# Designing a minibinder for a Nitrosotalea Roadblock/LAMTOR2 protein

The target is a Roadblock/LAMTOR2 domain-containing protein from Nitrosotalea.

Target sequence: MSSTEVANYAKKVLALDPKIRFAGKIVNGELVSTARKDGVIPLLDKDLAALAHHQVSVKAMMDKMFTDKLGNTDWIVESKGKVKLLTIFQKDGILILSTEPTSDHHAIIEKIKTL

Starting minibinder: MTIEEAAEKLKKSDEMTLDELADVFFEYVDQLEEEYPEYKNDFKILKKYVRALMKYAKDRKGSEKYKEIYKQVHENVQTAMLIAILFEKWAANQ

The predicted pose of the binder on its target:
Amino acid sequence: MSSTEVANYAKKVLALDPKIRFAGKIVNGELVSTARKDGVIPLLDKDLAALAHHQVSVKAMMDKMFTDKLGNTDWIVESKGKVKLLTIFQKDGILILSTEPTSDHHAIIEKIKTL
Amino acid sequence: MTIEEAAEKLKKSDEMTLDELADVFFEYVDQLEEEYPEYKNDFKILKKYVRALMKYAKDRKGSEKYKEIYKQVHENVQTAMLIAILFEKWAANQ
Repeated sequence: MSSTEVANYAKKVLALDPKIRFAGKIVNGELVSTARKDGVIPLLDKDLAALAHHQVSVKAMMDKMFTDKLGNTDWIVESKGKVKLLTIFQKDGILILSTEPTSDHHAIIEKIKTL
Repeated sequence: MTIEEAAEKLKKSDEMTLDELADVFFEYVDQLEEEYPEYKNDFKILKKYVRALMKYAKDRKGSEKYKEIYKQVHENVQTAMLIAILFEKWAANQ
């Protein structure tokens, strides 16, 4: 994927479903593409958001210990009351989504496969 | 340091300052990067997390909430140290 395609990827993901609040792509521990729905105020300031994104990368590191027994993690869904967080593992990195708590995460995950 | 030495330092880490704990963590994980080159990127990811934690605390030194922030960051660096130990135990058996 070219650098232009990477830069636009989060915007394409954001457009897949009206309940997606934020999309971010992490490659090698770095957030390389982001998009936020117009009018959505971030719930985390930039420093806390960065820590949350680093924690996702650490989780991916830890998951390697279980792959031989359980297989690879495909995705994680966290229901947090104010938002639903989706972590989707891809060949070239990690896609993180913040969605409305009422989102249909299975439908969103299937739409992402079409990109 | 050995896994046993790292675990012993972690056991006593409540008595360490945040800076002392971070120094122990980076010394240990820098060593792991050399010992396990196949997992070098994993250890770099863990180091990036601890650097972000240290920066978060440093930027808020002197704030009203600093005591709470310091404790939270200290506990998270302890957790990162535990993760490194557990990951090495797993890696040594691969």

All structures and binding outcomes here are computer predictions, not measurements.

## Lys48Leu/Tyr49Glu

Modelled with the target, this mutant seems a far weaker binder, with no reliable pose. In the starting design, Lys48 on binder helix 3 forms a salt bridge with the target's Glu30 and a hydrogen bond to its Asn28 backbone. Tyr49 rests against the target's His54, Gln55 and Val58, hydrogen-bonding to Gln55. Losing either the charge or the ring could be responsible.

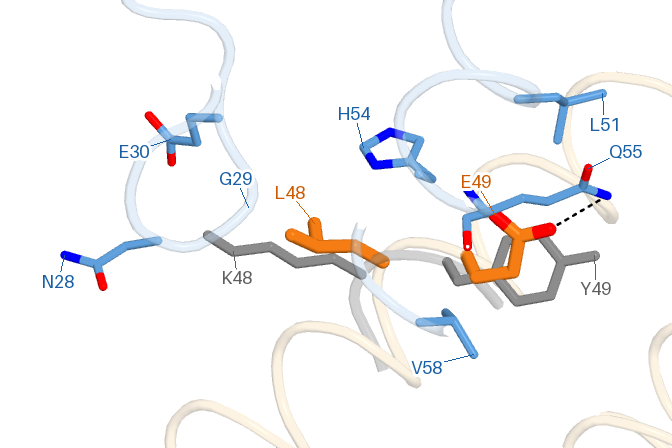
Lys48Leu and Tyr49Glu near target Asn28, Glu30, His54, Gln55 and Val58, with old side chains gray, new ones orange and target residues blue. Dashes in these pictures mark polar contacts in a single prediction; some don't hold up in repeat predictions, and the text doesn't count them.

## Ala52Phe/Leu86Ile/Phe87Leu/Trp90Asn

This mutant is dropped: it is predicted to bind far worse and cannot be placed with confidence. Binder Ala52 and Leu86 only graze the target, whereas Phe87 and Trp90 on helix 4 together cover its Met61, Lys64 and Met65. Removing those rings is a plausible cause, though no mutation is isolated.

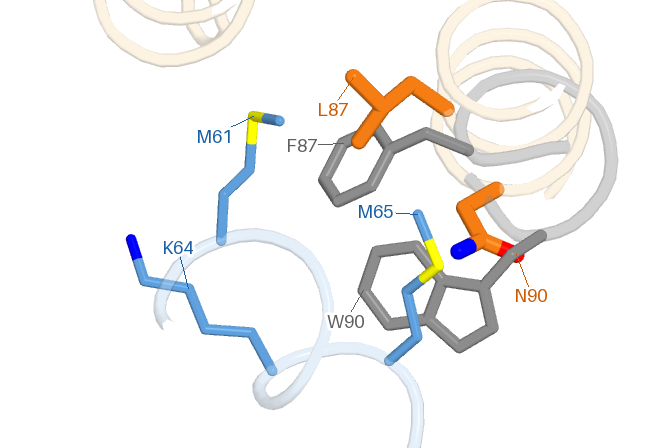
Phe87Leu and Trp90Asn beside target Met61, Lys64 and Met65.

## Arg60Gln/Leu86Lys

Against the best design so far, still the starting one, the predicted hold is looser. Binder Arg60 forms a salt bridge with target Asp47, while neutral glutamine finds no lasting partner. Binder Lys55 picks up a bridge to Asp47, apparently without making up the loss. Position 86 stays peripheral, but may contribute.

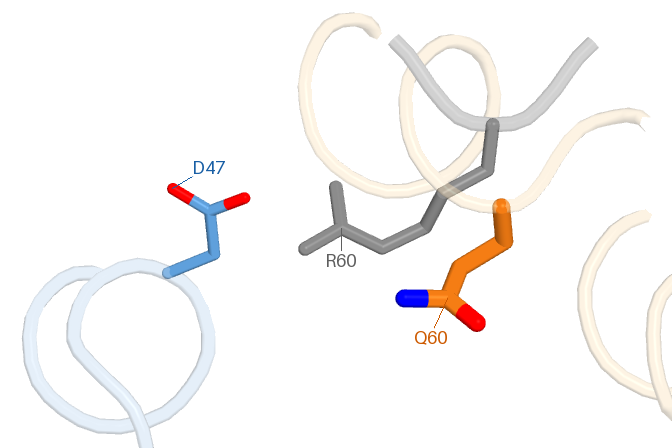
Arg60Gln beside target Asp47.

## Tyr49Leu/Phe87Leu

In the model, this mutant appears to bind far more weakly, and its placement is uncertain. Leucine keeps both positions hydrophobic, but offers neither a broad aromatic face nor Tyr49's hydrogen bond to target Gln55. Greasiness alone seems insufficient at one or both sites.

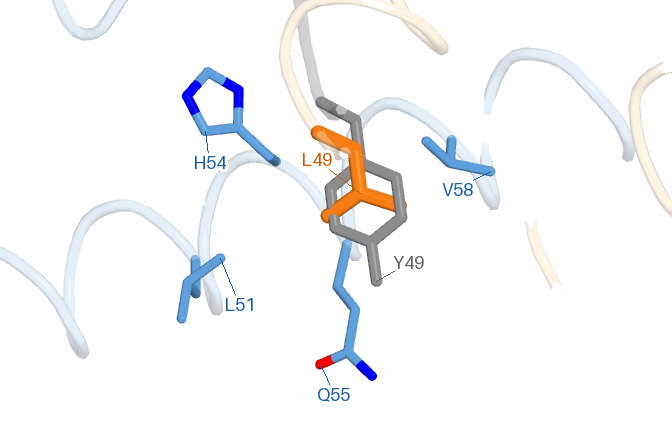
Tyr49Leu among target Leu51, His54, Gln55 and Val58.

## Tyr56Thr/Trp90Gln

This pair is discarded, with much worse predicted binding and no dependable pose. Binder Tyr56 lies across the target's Asp47, Leu48 and Leu51, and Trp90 covers its Lys64 and Met65. Smaller, polar replacements probably leave opposite ends of the interface poorly covered.

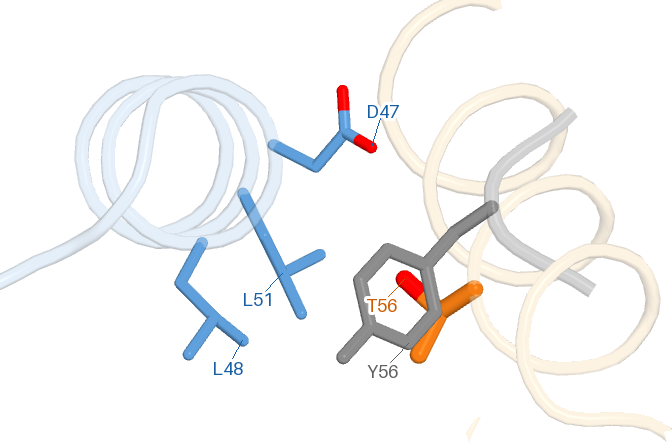
Tyr56Thr near target Asp47, Leu48 and Leu51.

## Lys48Leu/Ala52Leu/Leu53Lys/Leu86Lys

Compared with the best design so far, the modelled grip is looser. The new leucines both meet target His54, Lys53 keeps the contact with target Leu51, and Lys86 stays marginal. However, the binder loses its links to target Glu30 and Asn28, and its Tyr49 parts from target Gln55. Those losses may outweigh the new packing.

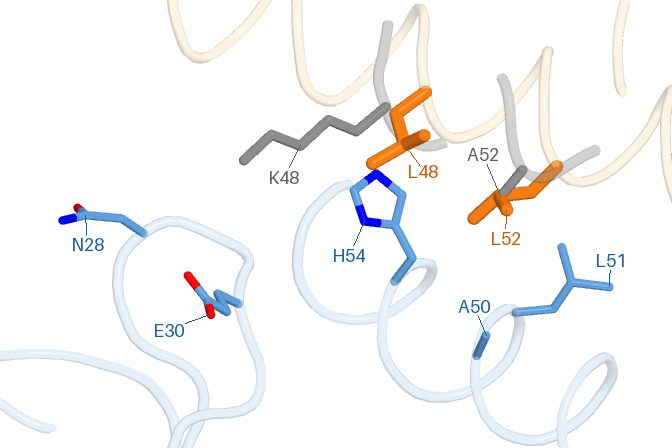
Lys48Leu and Ala52Leu near target Asn28, Glu30, Leu51 and His54.

## Leu46Phe

Modelled in the complex, this mutant looks a far weaker binder. Phenylalanine touches target Val58 and Met61 just as leucine does, but binder Phe43 loses Met61 and binder Ile45 loses Val58. The ring seems too bulky here, prying its neighbours off the target.

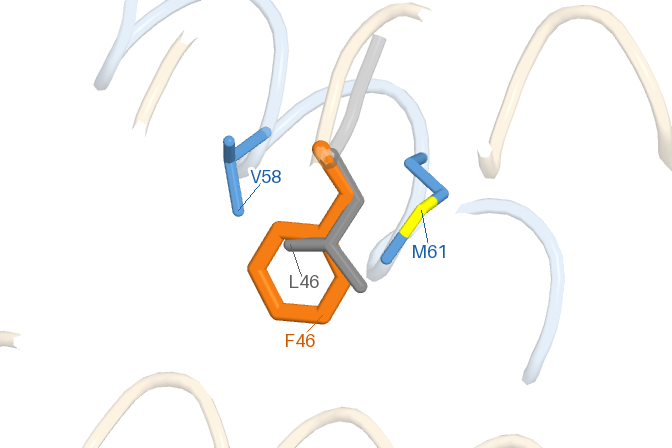
Leu46Phe against target Val58 and Met61.

## Ala52Leu

This mutation is a keeper, predicted to bind better, and gives a new best design so far. Where alanine only brushes target Leu51 and His54, leucine settles against both, apparently filling spare room. Binder Ile45 also gains a backbone hydrogen bond to His54, and binder Lys48 now leans on that histidine. A few contacts go, including Lys48's bond to target Asn28, which therefore looks dispensable.

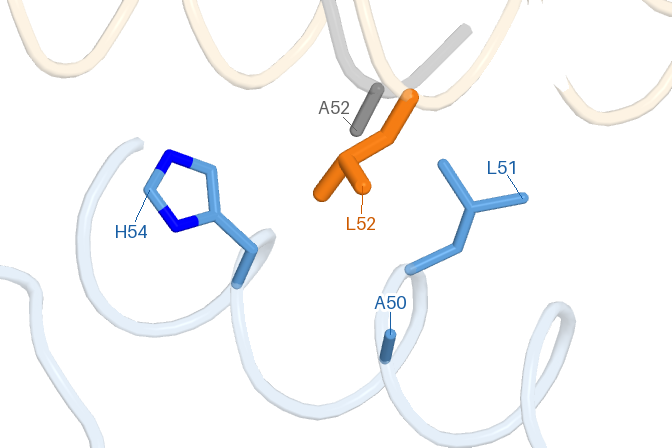
Ala52Leu beside target Ala50, Leu51 and His54.

## Phe43Tyr/Arg51Lys

Judged against the Ala52Leu design, the predicted hold is about the same, so neither mutation is retained. Tyrosine meets target Met61 as phenylalanine does, and binder position 51 has no regular partner either way. A salt bridge from binder Lys55 to target Asp47 disappears at little apparent cost.

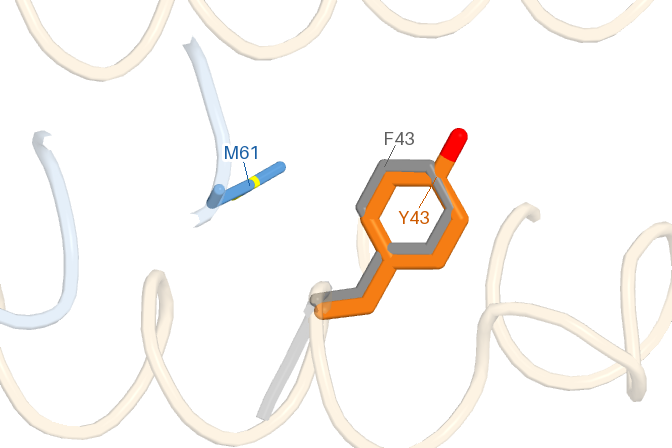
Phe43Tyr beside target Met61.

## Asp42Asn/Ile45Tyr/Tyr49Glu/Trp90Asp

The model suggests a far weaker binder, with no trustworthy pose. Binder Asp42 gives up the charge that pairs with target Lys64, and a large ring replaces Ile45 against target Gly29, Ser57 and Val58. Acids also take over two aromatic packing positions. Any of these could be damaging.

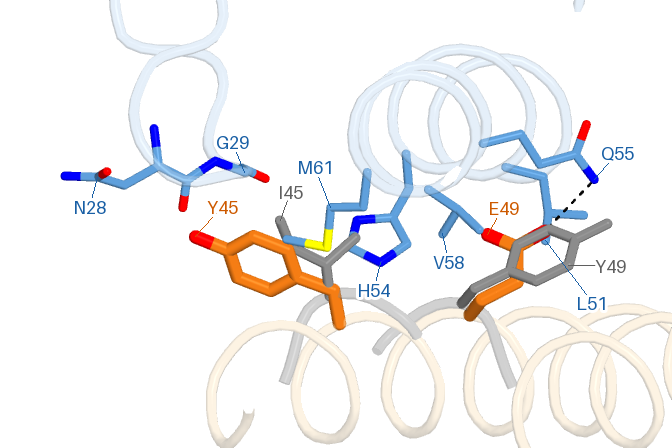
Ile45Tyr and Tyr49Glu near target Gly29, His54, Gln55 and Val58.

## Leu52Val

This mutant is set aside, as it is expected to bind worse. Valine still reaches target Leu51 and His54, but binder Ile45 loses its backbone bond to His54, and salt bridges to target Asp45 and Asp47 are lost. Leucine's extra length seems to seat the helix better than valine or alanine can.

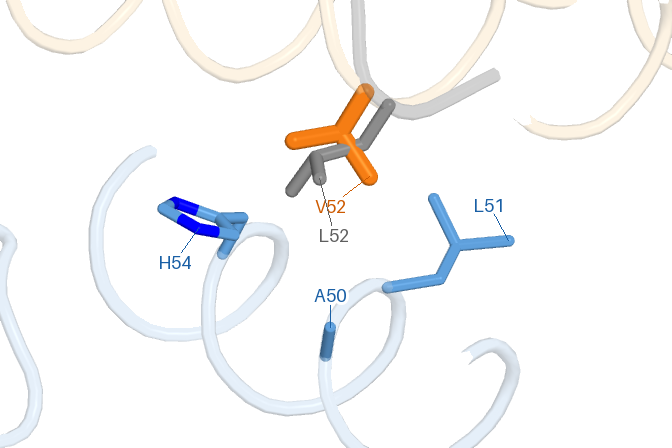
Leu52Val beside target Ala50, Leu51 and His54.

## Leu46Arg/Phe87Pro

Next to the best design so far, the computed hold is much looser and the pose unresolved. Both original binder residues contact target Met61. Arginine brings bulk and charge to that nonpolar patch, while proline removes a ring and may distort helix 4.

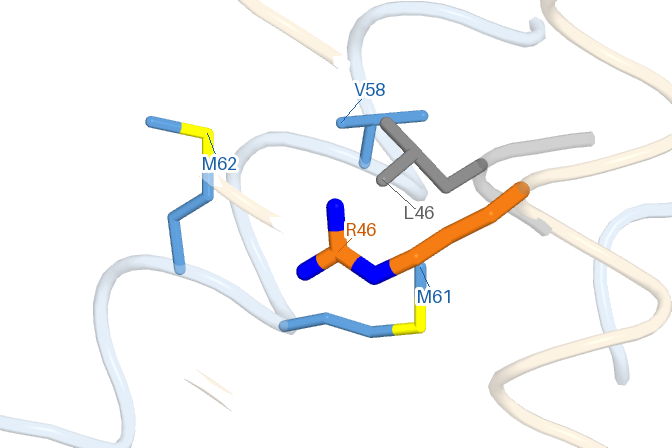
Leu46Arg near target Val58, Met61 and Met62.

## Phe87Lys

Modelled with the target, this mutant is seemingly a far weaker binder. Lysine makes no lasting contact where phenylalanine lies against target Met61 and Met65. Binder Phe43 also loses Met61, and binder Asp42 and Trp90 stop packing against target Lys64. This lone mutation suggests that Phe87 anchors the surrounding patch.

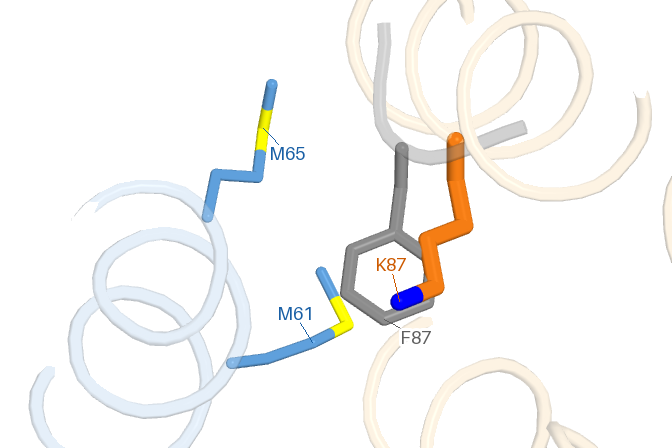
Phe87Lys beside target Met61 and Met65.

## Glu34Lys/Asn41Leu/Phe43Tyr/Arg60Lys

This set is kept: it is predicted to bind better and joins Ala52Leu in the best design so far. Binder Leu41 gains contact with target Asn28, Tyr43 stays on target Met61, and position 34 remains off the interface. Of Arg60's salt bridges to target Asp45 and Asp47, lysine keeps only the former. The new Leu41 contact may help, but the credit cannot be assigned.

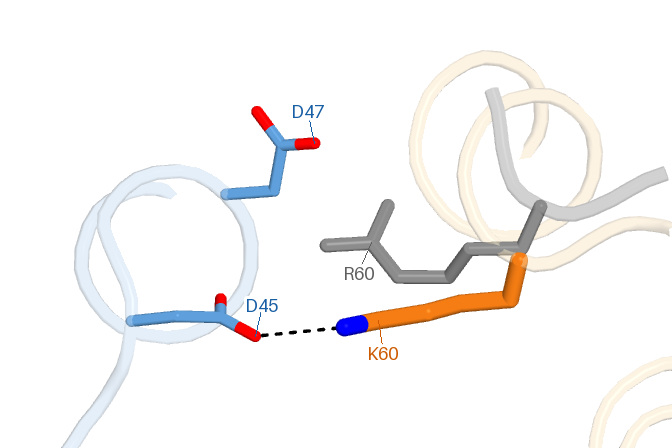
Arg60Lys near target Asp45 and Asp47.

## Ile3Arg/Asp59Asn

Against the best design so far, the predicted hold is firmer, and both mutations are carried forward. Binder Asp59 sits close to target Asp47, like charge against like, and asparagine replaces that repulsion with a hydrogen bond. Binder Lys48 also gains a bond to the target's Gly29 backbone, and binder Ile83 reaches target Met61. Position 3 has no steady contact, so Asp59Asn is the likelier cause, though it is not tested alone.

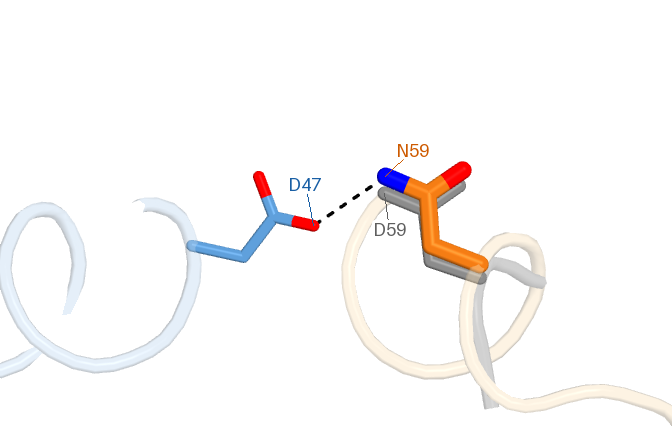
Asp59Asn beside target Asp47.

## Asn59Val/Phe87Gln

This mutant is dropped, with far worse predicted binding and no convincing pose. Valine's side chain cannot hydrogen-bond to target Asp47, and polar glutamine is a poor substitute for a ring against target Met61 and Met65. Given the Phe87Lys result, losing the ring may be enough on its own.

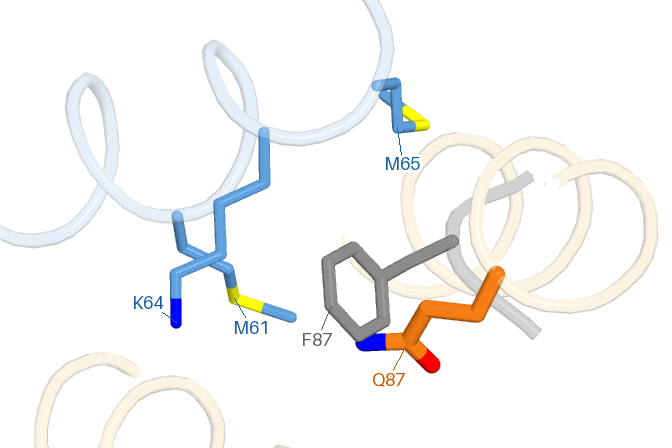
Phe87Gln, with the mutant laid onto the earlier design's pose, near target Met61, Lys64 and Met65.

## The overall best design

The best design is Ile3Arg/Glu34Lys/Asn41Leu/Phe43Tyr/Ala52Leu/Asp59Asn/Arg60Lys. It is predicted to bind far better than the starting design, with a confidently modelled interface.

Final sequence: MTREEAAEKLKKSDEMTLDELADVFFEYVDQLEKEYPEYKLDYKILKKYVRLLMKYAKNKKGSEKYKEIYKQVHENVQTAMLIAILFEKWAANQ

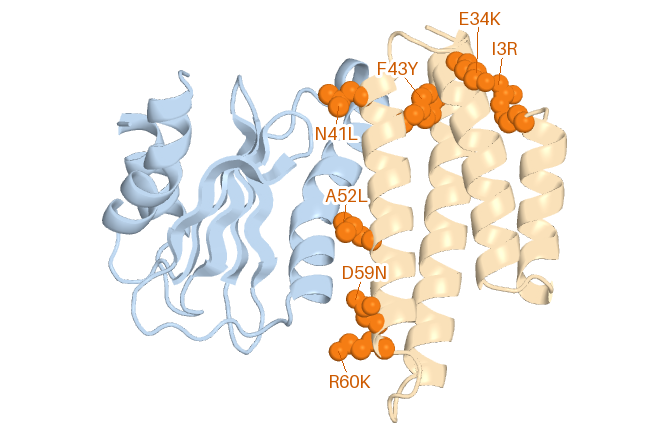
The final complex, with the target pale blue, the binder pale orange and side chains that differ from the start as orange spheres.

## What this target wants from a binder

The predictions favor nonpolar packing from binder helices 3 and 4 along the target's helical surface from Leu48 to Met65. The best-supported choices in the binder are phenylalanine at 87, against the target's methionines, and leucines at 46 and 52. Size matters: phenylalanine seems too large at 46, and alanine and valine too small at 52. Binder Tyr49, Tyr56 and Trp90 also look worth keeping, although they are only changed alongside other residues. Position 43 accepts phenylalanine or tyrosine.

Around the rim, the favored designs match the target's charges. Binder Asp42 pairs with target Lys64, binder Lys48 with target Glu30, and a lysine or arginine at 60 with target Asp45 or Asp47. A neutral hydrogen-bond donor at 59 suits target Asp47.

The predictions argue against putting an acid beside target Asp47, crowding binder position 46, or trading the interface's aromatic rings for smaller, polar or charged side chains.